The binder, an antibody Fv, covers a mixed surface on a bacterial DUF7684 domain-containing protein. A strongly acidic helix runs along one side and leads into a polar loop, while nearby strands expose aromatic and aliphatic side chains.

Target sequence: MQLLVPSVLTHYGAPYLGVRPIQMSYAQKVIIHSKSGANNTLEALVEQFISDGVRFVAVAGKDCALIEDIIDEIVVGDGSDNTRFILTSSHPGESLEEVIQFVRIVTQGTGEPQLVEL

Starting design: VH: QVQLVQSGAEVKKPGSSVKVSCKASGGVSDKDEFGWVRQAPGQGLEWVGSVFPIIDLINYARKFQGRVTITADKSSNIAYMELTSLRFEDTAVYYCARTLNNNGLLSTNYKHYGFAVWGQGTTVTVSS VL: QSALTQPPSASGSPGQSVTISCTGTYNDFLKRYPVSWYQQHAGKVPKLMIFENSKRPSGVPDRFSGSKSGNTASLTVSGLQAEDEADYYCSSLGEHGLSRVFGGGTKLTVL

This is the structural model for those sequences.
Amino acid sequence: MQLLVPSVLTHYGAPYLGVRPIQMSYAQKVIIHSKSGANNTLEALVEQFISDGVRFVAVAGKDCALIEDIIDEIVVGDGSDNTRFILTSSHPGESLEEVIQFVRIVTQGTGEPQLVEL
Amino acid sequence: QVQLVQSGAEVKKPGSSVKVSCKASGGVSDKDEFGWVRQAPGQGLEWVGSVFPIIDLINYARKFQGRVTITADKSSNIAYMELTSLRFEDTAVYYCARTLNNNGLLSTNYKHYGFAVWGQGTTVTVSS
Amino acid sequence: QSALTQPPSASGSPGQSVTISCTGTYNDFLKRYPVSWYQQHAGKVPKLMIFENSKRPSGVPDRFSGSKSGNTASLTVSGLQAEDEADYYCSSLGEHGLSRVFGGGTKLTVL
Repeated sequence: MQLLVPSVLTHYGAPYLGVRPIQMSYAQKVIIHSKSGANNTLEALVEQFISDGVRFVAVAGKDCALIEDIIDEIVVGDGSDNTRFILTSSHPGESLEEVIQFVRIVTQGTGEPQLVEL
Repeated sequence: QVQLVQSGAEVKKPGSSVKVSCKASGGVSDKDEFGWVRQAPGQGLEWVGSVFPIIDLINYARKFQGRVTITADKSSNIAYMELTSLRFEDTAVYYCARTLNNNGLLSTNYKHYGFAVWGQGTTVTVSS
Repeated sequence: QSALTQPPSASGSPGQSVTISCTGTYNDFLKRYPVSWYQQHAGKVPKLMIFENSKRPSGVPDRFSGSKSGNTASLTVSGLQAEDEADYYCSSLGEHGLSRVFGGGTKLTVL
């Protein structure tokens, strides 16, 4: 039983990858906020999303449409596993607050969105 | 050969609700989208919403958010669309429609397919 | 108002080619997601003619062709026949990839 409250992994206080608290599952709805664009950590991140049962990923910021495409490709994999599914969206030109409000009304997945920075 | 058969015509009063059913038969895949598209008299096609039954993915047009509920029963291959707080402008033919995913691949590949199979339409008339 | 704009009408004589355009009302609207085209004869249900910009479902004659360049998609009907007289709708996904959008439709008349 963990002593840490899950709220330390809030959608506004998403964990920084350089600091690893006690491992918790990602929320069912995730917002990737891309400051730097796609990088080589994306495949491992998406595989962890699949493993944790993430249902929805919105992508905002730099290269968000490209990142969405890469996520879709990773989720499909070789196409043989029908249990792998994450619904995705990209939000070019939208503020993070606009994206947060959008994700709150998305019905794929439950709970508050979790913010993840790239 | 996939076929879609819809429930019969409905006459409803403003403020009431309607629930339309759509049964799929023949080569049906749980991986395909059930969409709902309406057409008011003399008007064009308008997407209402969709469901992917295998994963319970549901998307609604913003215009209908809060008034529409789309569901599917995977065991019977029946999809439903319920529209509440009916208005005169909701008078339309409501079509169910379905994608055909030849590869059997799921994930976001629904973004590449159109509605290949259409039901016969259900006329909903909202009248006092 | 649809996010996809089509001319309200188009016409041609038998044997001619006609091109119907579909343009996103926002810049770059159609650059992100593929376009489908539907044919609807009066009083009939819609029929999918083109998906993924240019692919034809089984049973659709090759005189129907689709293309997309930038924010504009096109349906070309070559060798026009009387039965091609119908309404034609383009369709794509909304800007977040979560919704479907139809154009307003084009009535094709065969003269």

The helix presents A65, E68, D69, D72, E73 and V76, and the loop after it includes G79, N82 and F85. The strands contribute F56 and L87 through S90, with H91, E94 and F102 close by. Binder residues are always marked VH or VL and are numbered sequentially along each chain, rather than by an antibody numbering scheme. Unmarked residues belong to the target.

All structures and binding effects here are computed, not measured. Each round mutates the reference, meaning the best design so far, and is compared with it. The first reference is the starting design, which cannot be placed reliably on the target.

## Round 1: VH Y110A + VH K111S

With VH Y110A + VH K111S, predicted affinity is essentially unchanged. The mutations strip an aromatic ring and a positive charge from CDR-H3, and neither small replacement keeps a consistent contact with the target. Because the reference has no dependable binding mode, this says little about what the original side chains could offer in a well-seated binder. The starting design remains the reference.

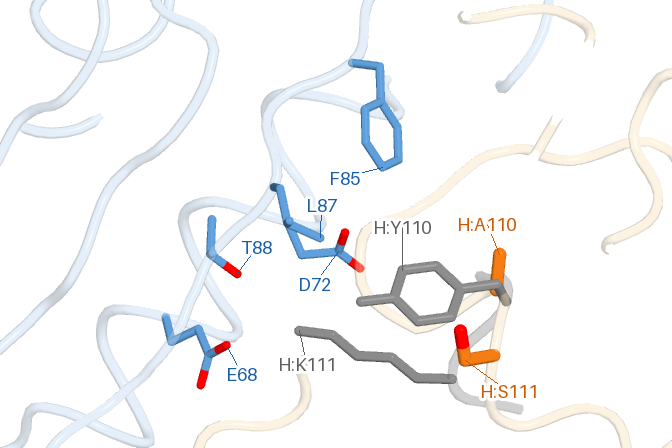
VH Y110A + VH K111S near target E68, D72, F85, L87 and T88, with old side chains in gray, new ones in orange and target residues in blue. Only one of the repeated predictions is pictured each time, with dashes for its possible hydrogen bonds; a bond that most other predictions lack is treated as absent in the text.

## Round 2: VL Y33K

VL Y33K leaves predicted affinity about where it was. A lysine in CDR-L1 could in principle complement an acidic surface, at the cost of the tyrosine ring. The binder's placement is uncertain with either residue, however, so no interaction can be assigned. The mutation is not kept.

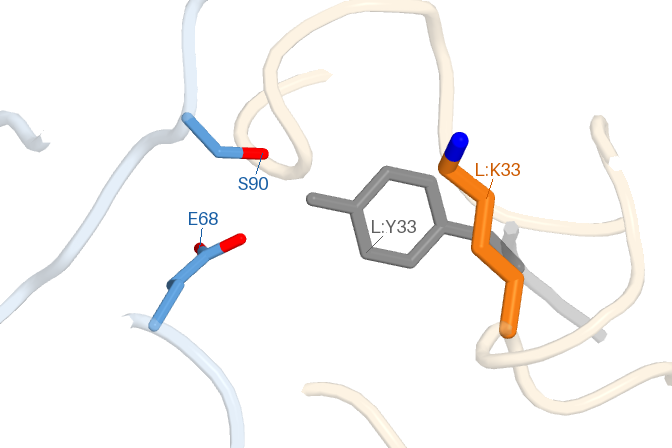
VL Y33K with target E68 and S90.

## Round 3: VH L106I + VL H96T

For VH L106I + VL H96T, predicted affinity decreases. The first mutation moves a side-chain branch closer to the CDR-H3 backbone, and the second replaces an imidazole in CDR-L3 with a shorter hydroxyl-bearing group. Neither design docks convincingly, so contacts cannot explain the decrease or apportion it. Both mutations are dropped.

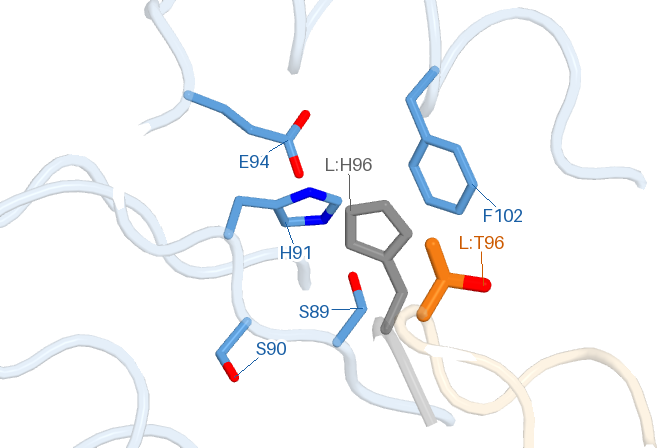
VL H96T beside target S89, S90, H91, E94 and F102.

## Round 4: VL L98R

On introducing VL L98R, predicted affinity decreases. A compact hydrophobic residue in CDR-L3 becomes long and charged. Losing a group suited to nonpolar packing is a possible cause, though the binding mode is unresolved both before and after. VL L98 stays.

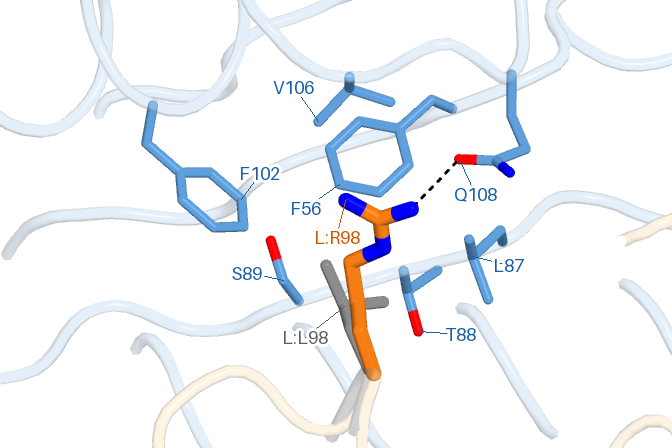
VL L98R among target F56, L87, T88, S89, F102, V106 and Q108.

## Round 5: VH I58Y + VH Y110D

The pair VH I58Y + VH Y110D decreases predicted affinity. CDR-H2 gains a bulky ring, while CDR-H3 trades one for a carboxylate. An added negative charge may suit this acidic target poorly, but there is still no trustworthy complex to inspect, and the two effects are not separated. The starting design continues as the reference.

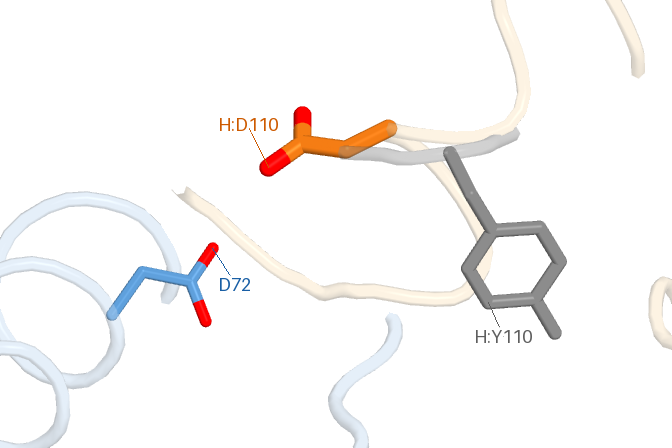
VH Y110D and target D72, with the old binder laid onto the new pose.

## Round 6: VH I55Y

With VH I55Y, predicted affinity increases. The binder now adopts a defined position, in which the new CDR-H2 tyrosine rests against F85. An aromatic ring offers a broader, flatter face than isoleucine, and pairing it with the phenylalanine plausibly helps anchor the complex. This design becomes the reference.

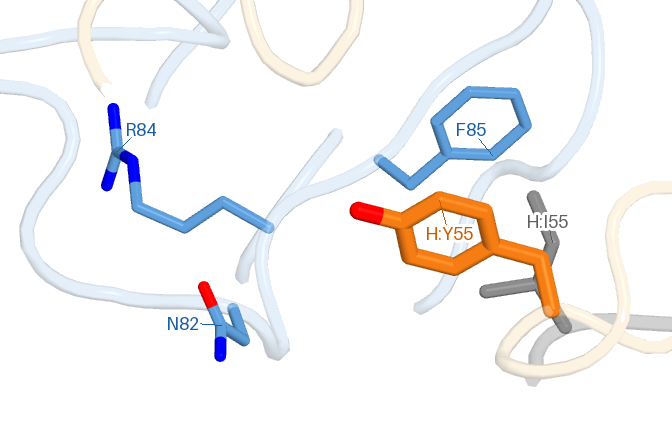
VH I55Y next to target N82, R84 and F85.

## Round 7: VH T108R

VH T108R brings a large increase in predicted affinity. The CDR-H3 threonine lay against F85, whereas the arginine forms a salt bridge with E73 on the acidic helix. Its length and positive charge suit a carboxylate that a short, neutral side chain cannot engage in the same way.

The interface also adjusts elsewhere. VH K31 gains a hydrogen bond to the backbone of G79, the VH Y55 backbone bonds to target R55, and VH N109 settles against D72, while VL H96 loses contact with S89. The gain therefore probably reflects both the charge pair and a reseating of the binder. The mutation joins VH I55Y in the new reference.

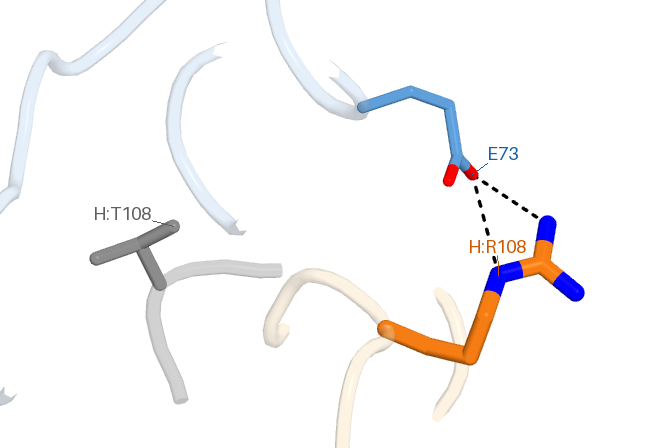
VH T108R and target E73, with the old binder laid onto the new pose.

## Round 8: VH S107I + VL R32N

Combining VH S107I + VL R32N increases predicted affinity. In CDR-H3, the serine only grazed V76, and the isoleucine lies against both V76 and G79, adding nonpolar contact where the helix meets the loop.

In CDR-L1, the arginine made salt bridges with E68 and D69, hydrogen-bonded to S90 and the A65 backbone, and leaned on A65. The asparagine retains only the packing against A65. Other residues take up the vacated partners: VH H112 hydrogen-bonds to D69, and VL Y33 contacts E68 and hydrogen-bonds to S90. The VH Y55 backbone bond to target R55 disappears. This round alone cannot divide the credit, and both mutations are carried into the new reference.

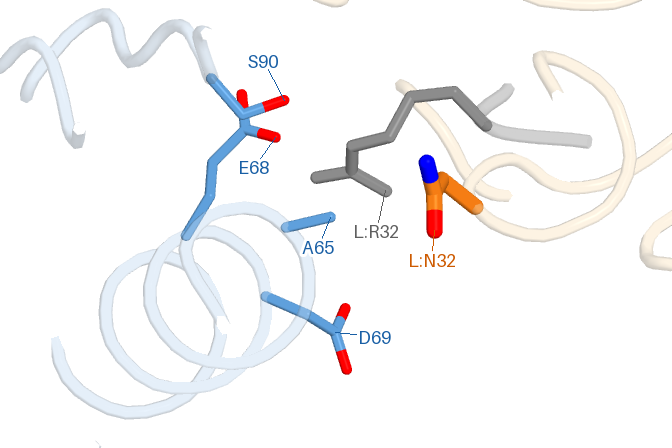
VL R32N with target A65, E68, D69 and S90.

## Round 9: VL N32R

When the reversion VL N32R is made alone, predicted affinity decreases. The arginine recovers its salt bridges with E68 and D69 and its hydrogen bonds to A65 and S90, and the VH Y55 bond to target R55 returns. In exchange, VH H112 loses its bond to D69, and VL Y33 loses its packing against E68 and its bond to S90.

With VH I107 held constant, this comparison shows that asparagine is the preferred residue of the two. The arginine appears to compete with other binder residues for partners they use to better effect. The reference keeps VL N32.

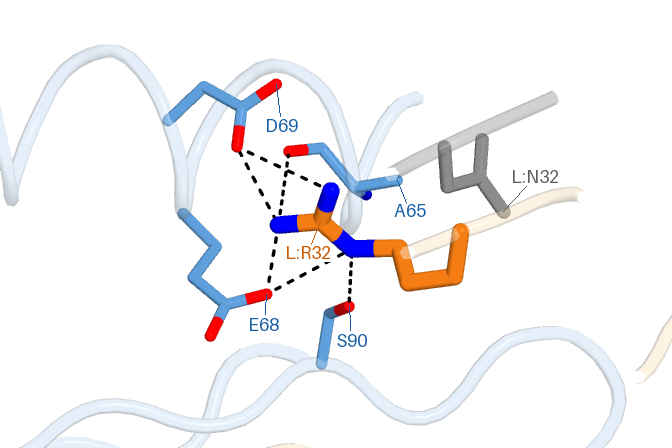
VL N32R facing target A65, E68, D69 and S90.

## Round 10: VH L106D + VL N32R

Under VH L106D + VL N32R, predicted affinity decreases. The arginine again engages A65, E68, D69 and S90, and the hydrogen bonds from VH H112 to D69 and VL Y33 to S90 are again lost. VH Y110 also comes away from F85. VH position 106 has no lasting target contact as either leucine or aspartate. Since the arginine is unfavorable by itself, the aspartate's own effect is unclear. Neither mutation is retained.

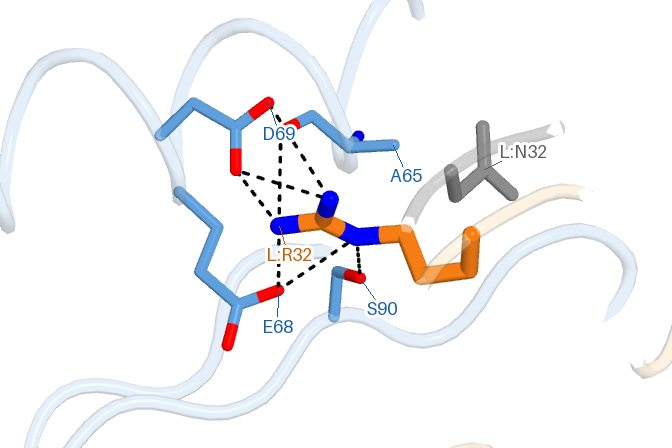
VL N32R, from the double mutant, near target A65, E68, D69 and S90.

## Round 11: VH K31A

The truncation VH K31A decreases predicted affinity. The CDR-H1 lysine hydrogen-bonded to the G79 backbone and lay along N82, while alanine makes no persistent contact. A new backbone-to-backbone bond between VH I107 and G79 is evidently not enough to compensate. The lysine's reach and terminal amine seem well matched to this loop, and the reference is unchanged.

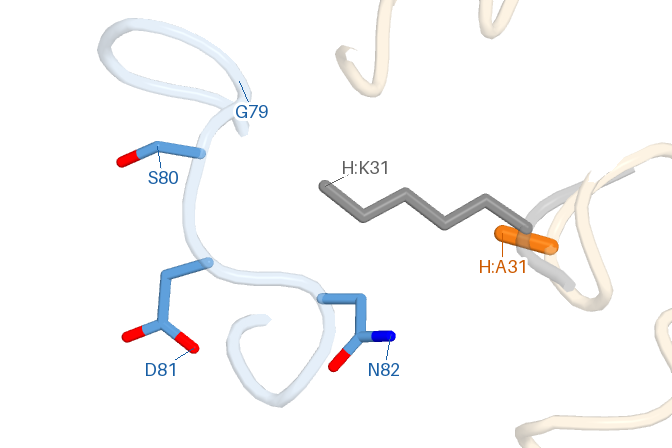
VH K31A by target G79, S80, D81 and N82.

## Round 12: VH I58F + VL N32D

With VH I58F + VL N32D, predicted affinity decreases sharply. VH position 58, previously without a regular partner, gains a backbone hydrogen bond to Q108, and the VL aspartate still touches A65. Losses are spread across both chains: VH K31 no longer lies against N82, VL H96 loses its backbone-to-backbone bond with S90, and VL L98 separates from S89.

Aspartate is about the size of asparagine but brings a negative charge near E68 and D69, so repulsion is a reasonable suspicion. The bulkier phenylalanine could also shift the binder, and neither mutation is tested alone. Both are discarded.

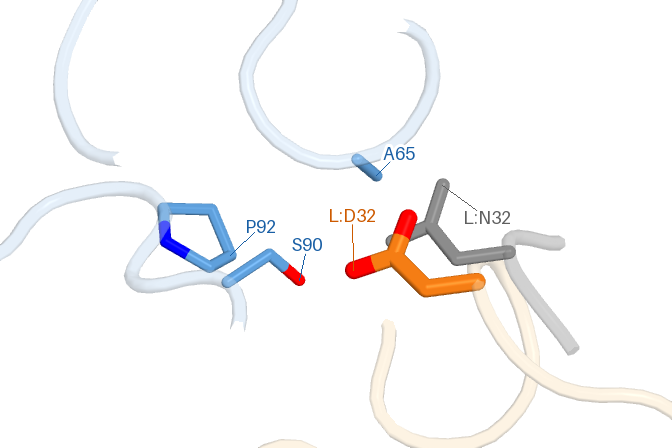
VL N32D alongside target A65, S90 and P92.

## Round 13: VH H112R

A large decrease in predicted affinity follows VH H112R. The CDR-H3 histidine hydrogen-bonded to D69, whereas the arginine forms a salt bridge with E73. That glutamate is already paired with VH R108, so the mutation may give up a useful bond for a redundant one while crowding positive charges together. The contacts alone do not fully account for the size of the drop. VH H112 stays.

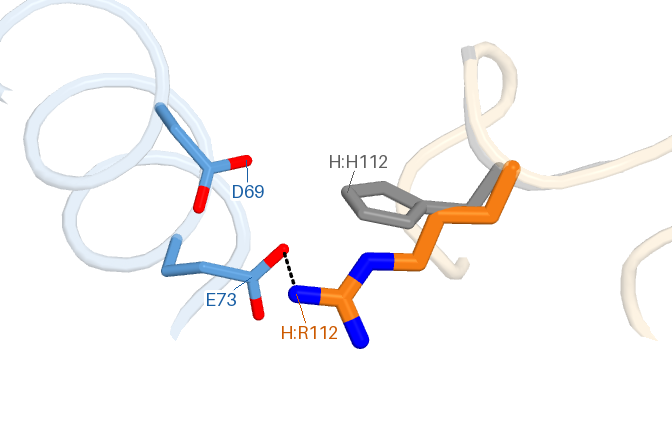
VH H112R with target D69 and E73.

## Round 14: VH L106D + VH Y110R

For VH L106D + VH Y110R, predicted affinity decreases steeply. The binder can no longer be placed with any certainty. In the reference, VH Y110 lies against F85 and L87, while VH L106 has no stable target contact. Replacing the ring with a charged group at a hydrophobic patch is the likelier cause, but the aspartate could also disturb CDR-H3. The reference stands.

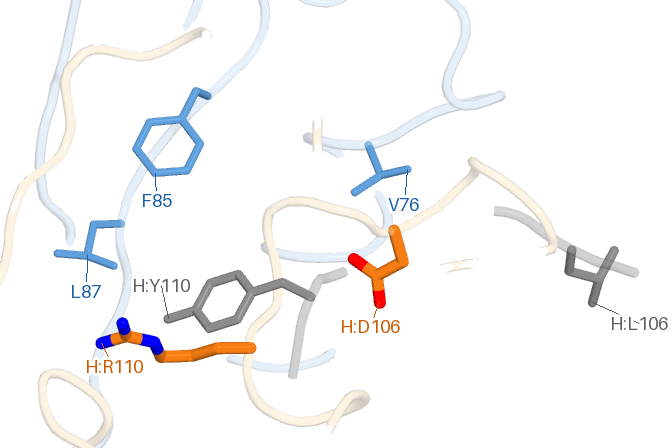
VH L106D + VH Y110R near target V76, F85 and L87.

## Final design

The best design overall is the one from round 8, carrying VH I55Y + VH S107I + VH T108R + VL R32N. Its predicted affinity is far higher than that of the starting design, and its interface is modelled with confidence.

Final sequence: VH: QVQLVQSGAEVKKPGSSVKVSCKASGGVSDKDEFGWVRQAPGQGLEWVGSVFPIYDLINYARKFQGRVTITADKSSNIAYMELTSLRFEDTAVYYCARTLNNNGLLIRNYKHYGFAVWGQGTTVTVSS VL: QSALTQPPSASGSPGQSVTISCTGTYNDFLKNYPVSWYQQHAGKVPKLMIFENSKRPSGVPDRFSGSKSGNTASLTVSGLQAEDEADYYCSSLGEHGLSRVFGGGTKLTVL

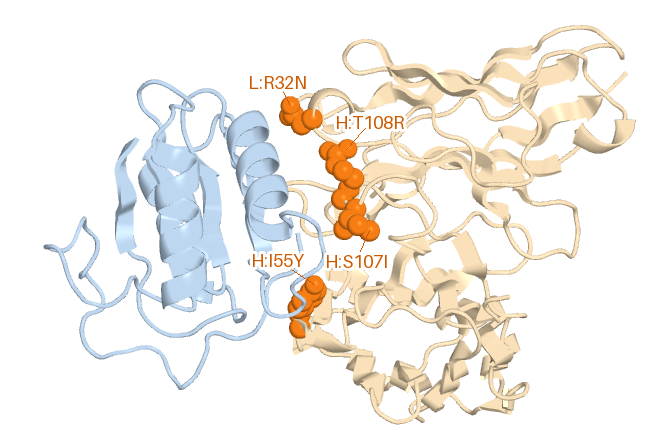
The whole final complex, with the target in pale blue, the binder in pale orange and side chains that differ from the start as orange spheres.

## What the target favors

Along the acidic helix, the predictions favor donors and positive charges that divide the carboxylates among them. VH R108 pairs with E73 and VH H112 bonds to D69, both supported by single mutations. In the final model, VH K111 also bridges E68 and D72 and bonds to T88, while VL Y33 bonds to E68 and S90. VL position 32 does best with a small, neutral asparagine against A65, and the adjoining loop favors the long VH K31 at G79 and N82.

The nonpolar surface is matched by aromatic and aliphatic side chains. VH Y55 covers F85, and VH L57 and VH Y110 contact F85 and L87. VH I107 meets V76, and VL L98 sits among F56, L87, S89 and F102, with VL H96 bonding to S90, H91 and E94 nearby. Of these, only VH Y55 is shown to help in isolation, although VL L98R is unfavorable in the starting design.

The predictions disfavor arginine at VL 32 or VH 112, where it seeks carboxylates that other binder residues already serve, and they disfavor shortening VH K31 to alanine. More tentatively, they argue against acidic residues beside the helix and charged replacements for VH Y110 or VL L98. On this surface, a new salt bridge has to be weighed against the contacts it displaces.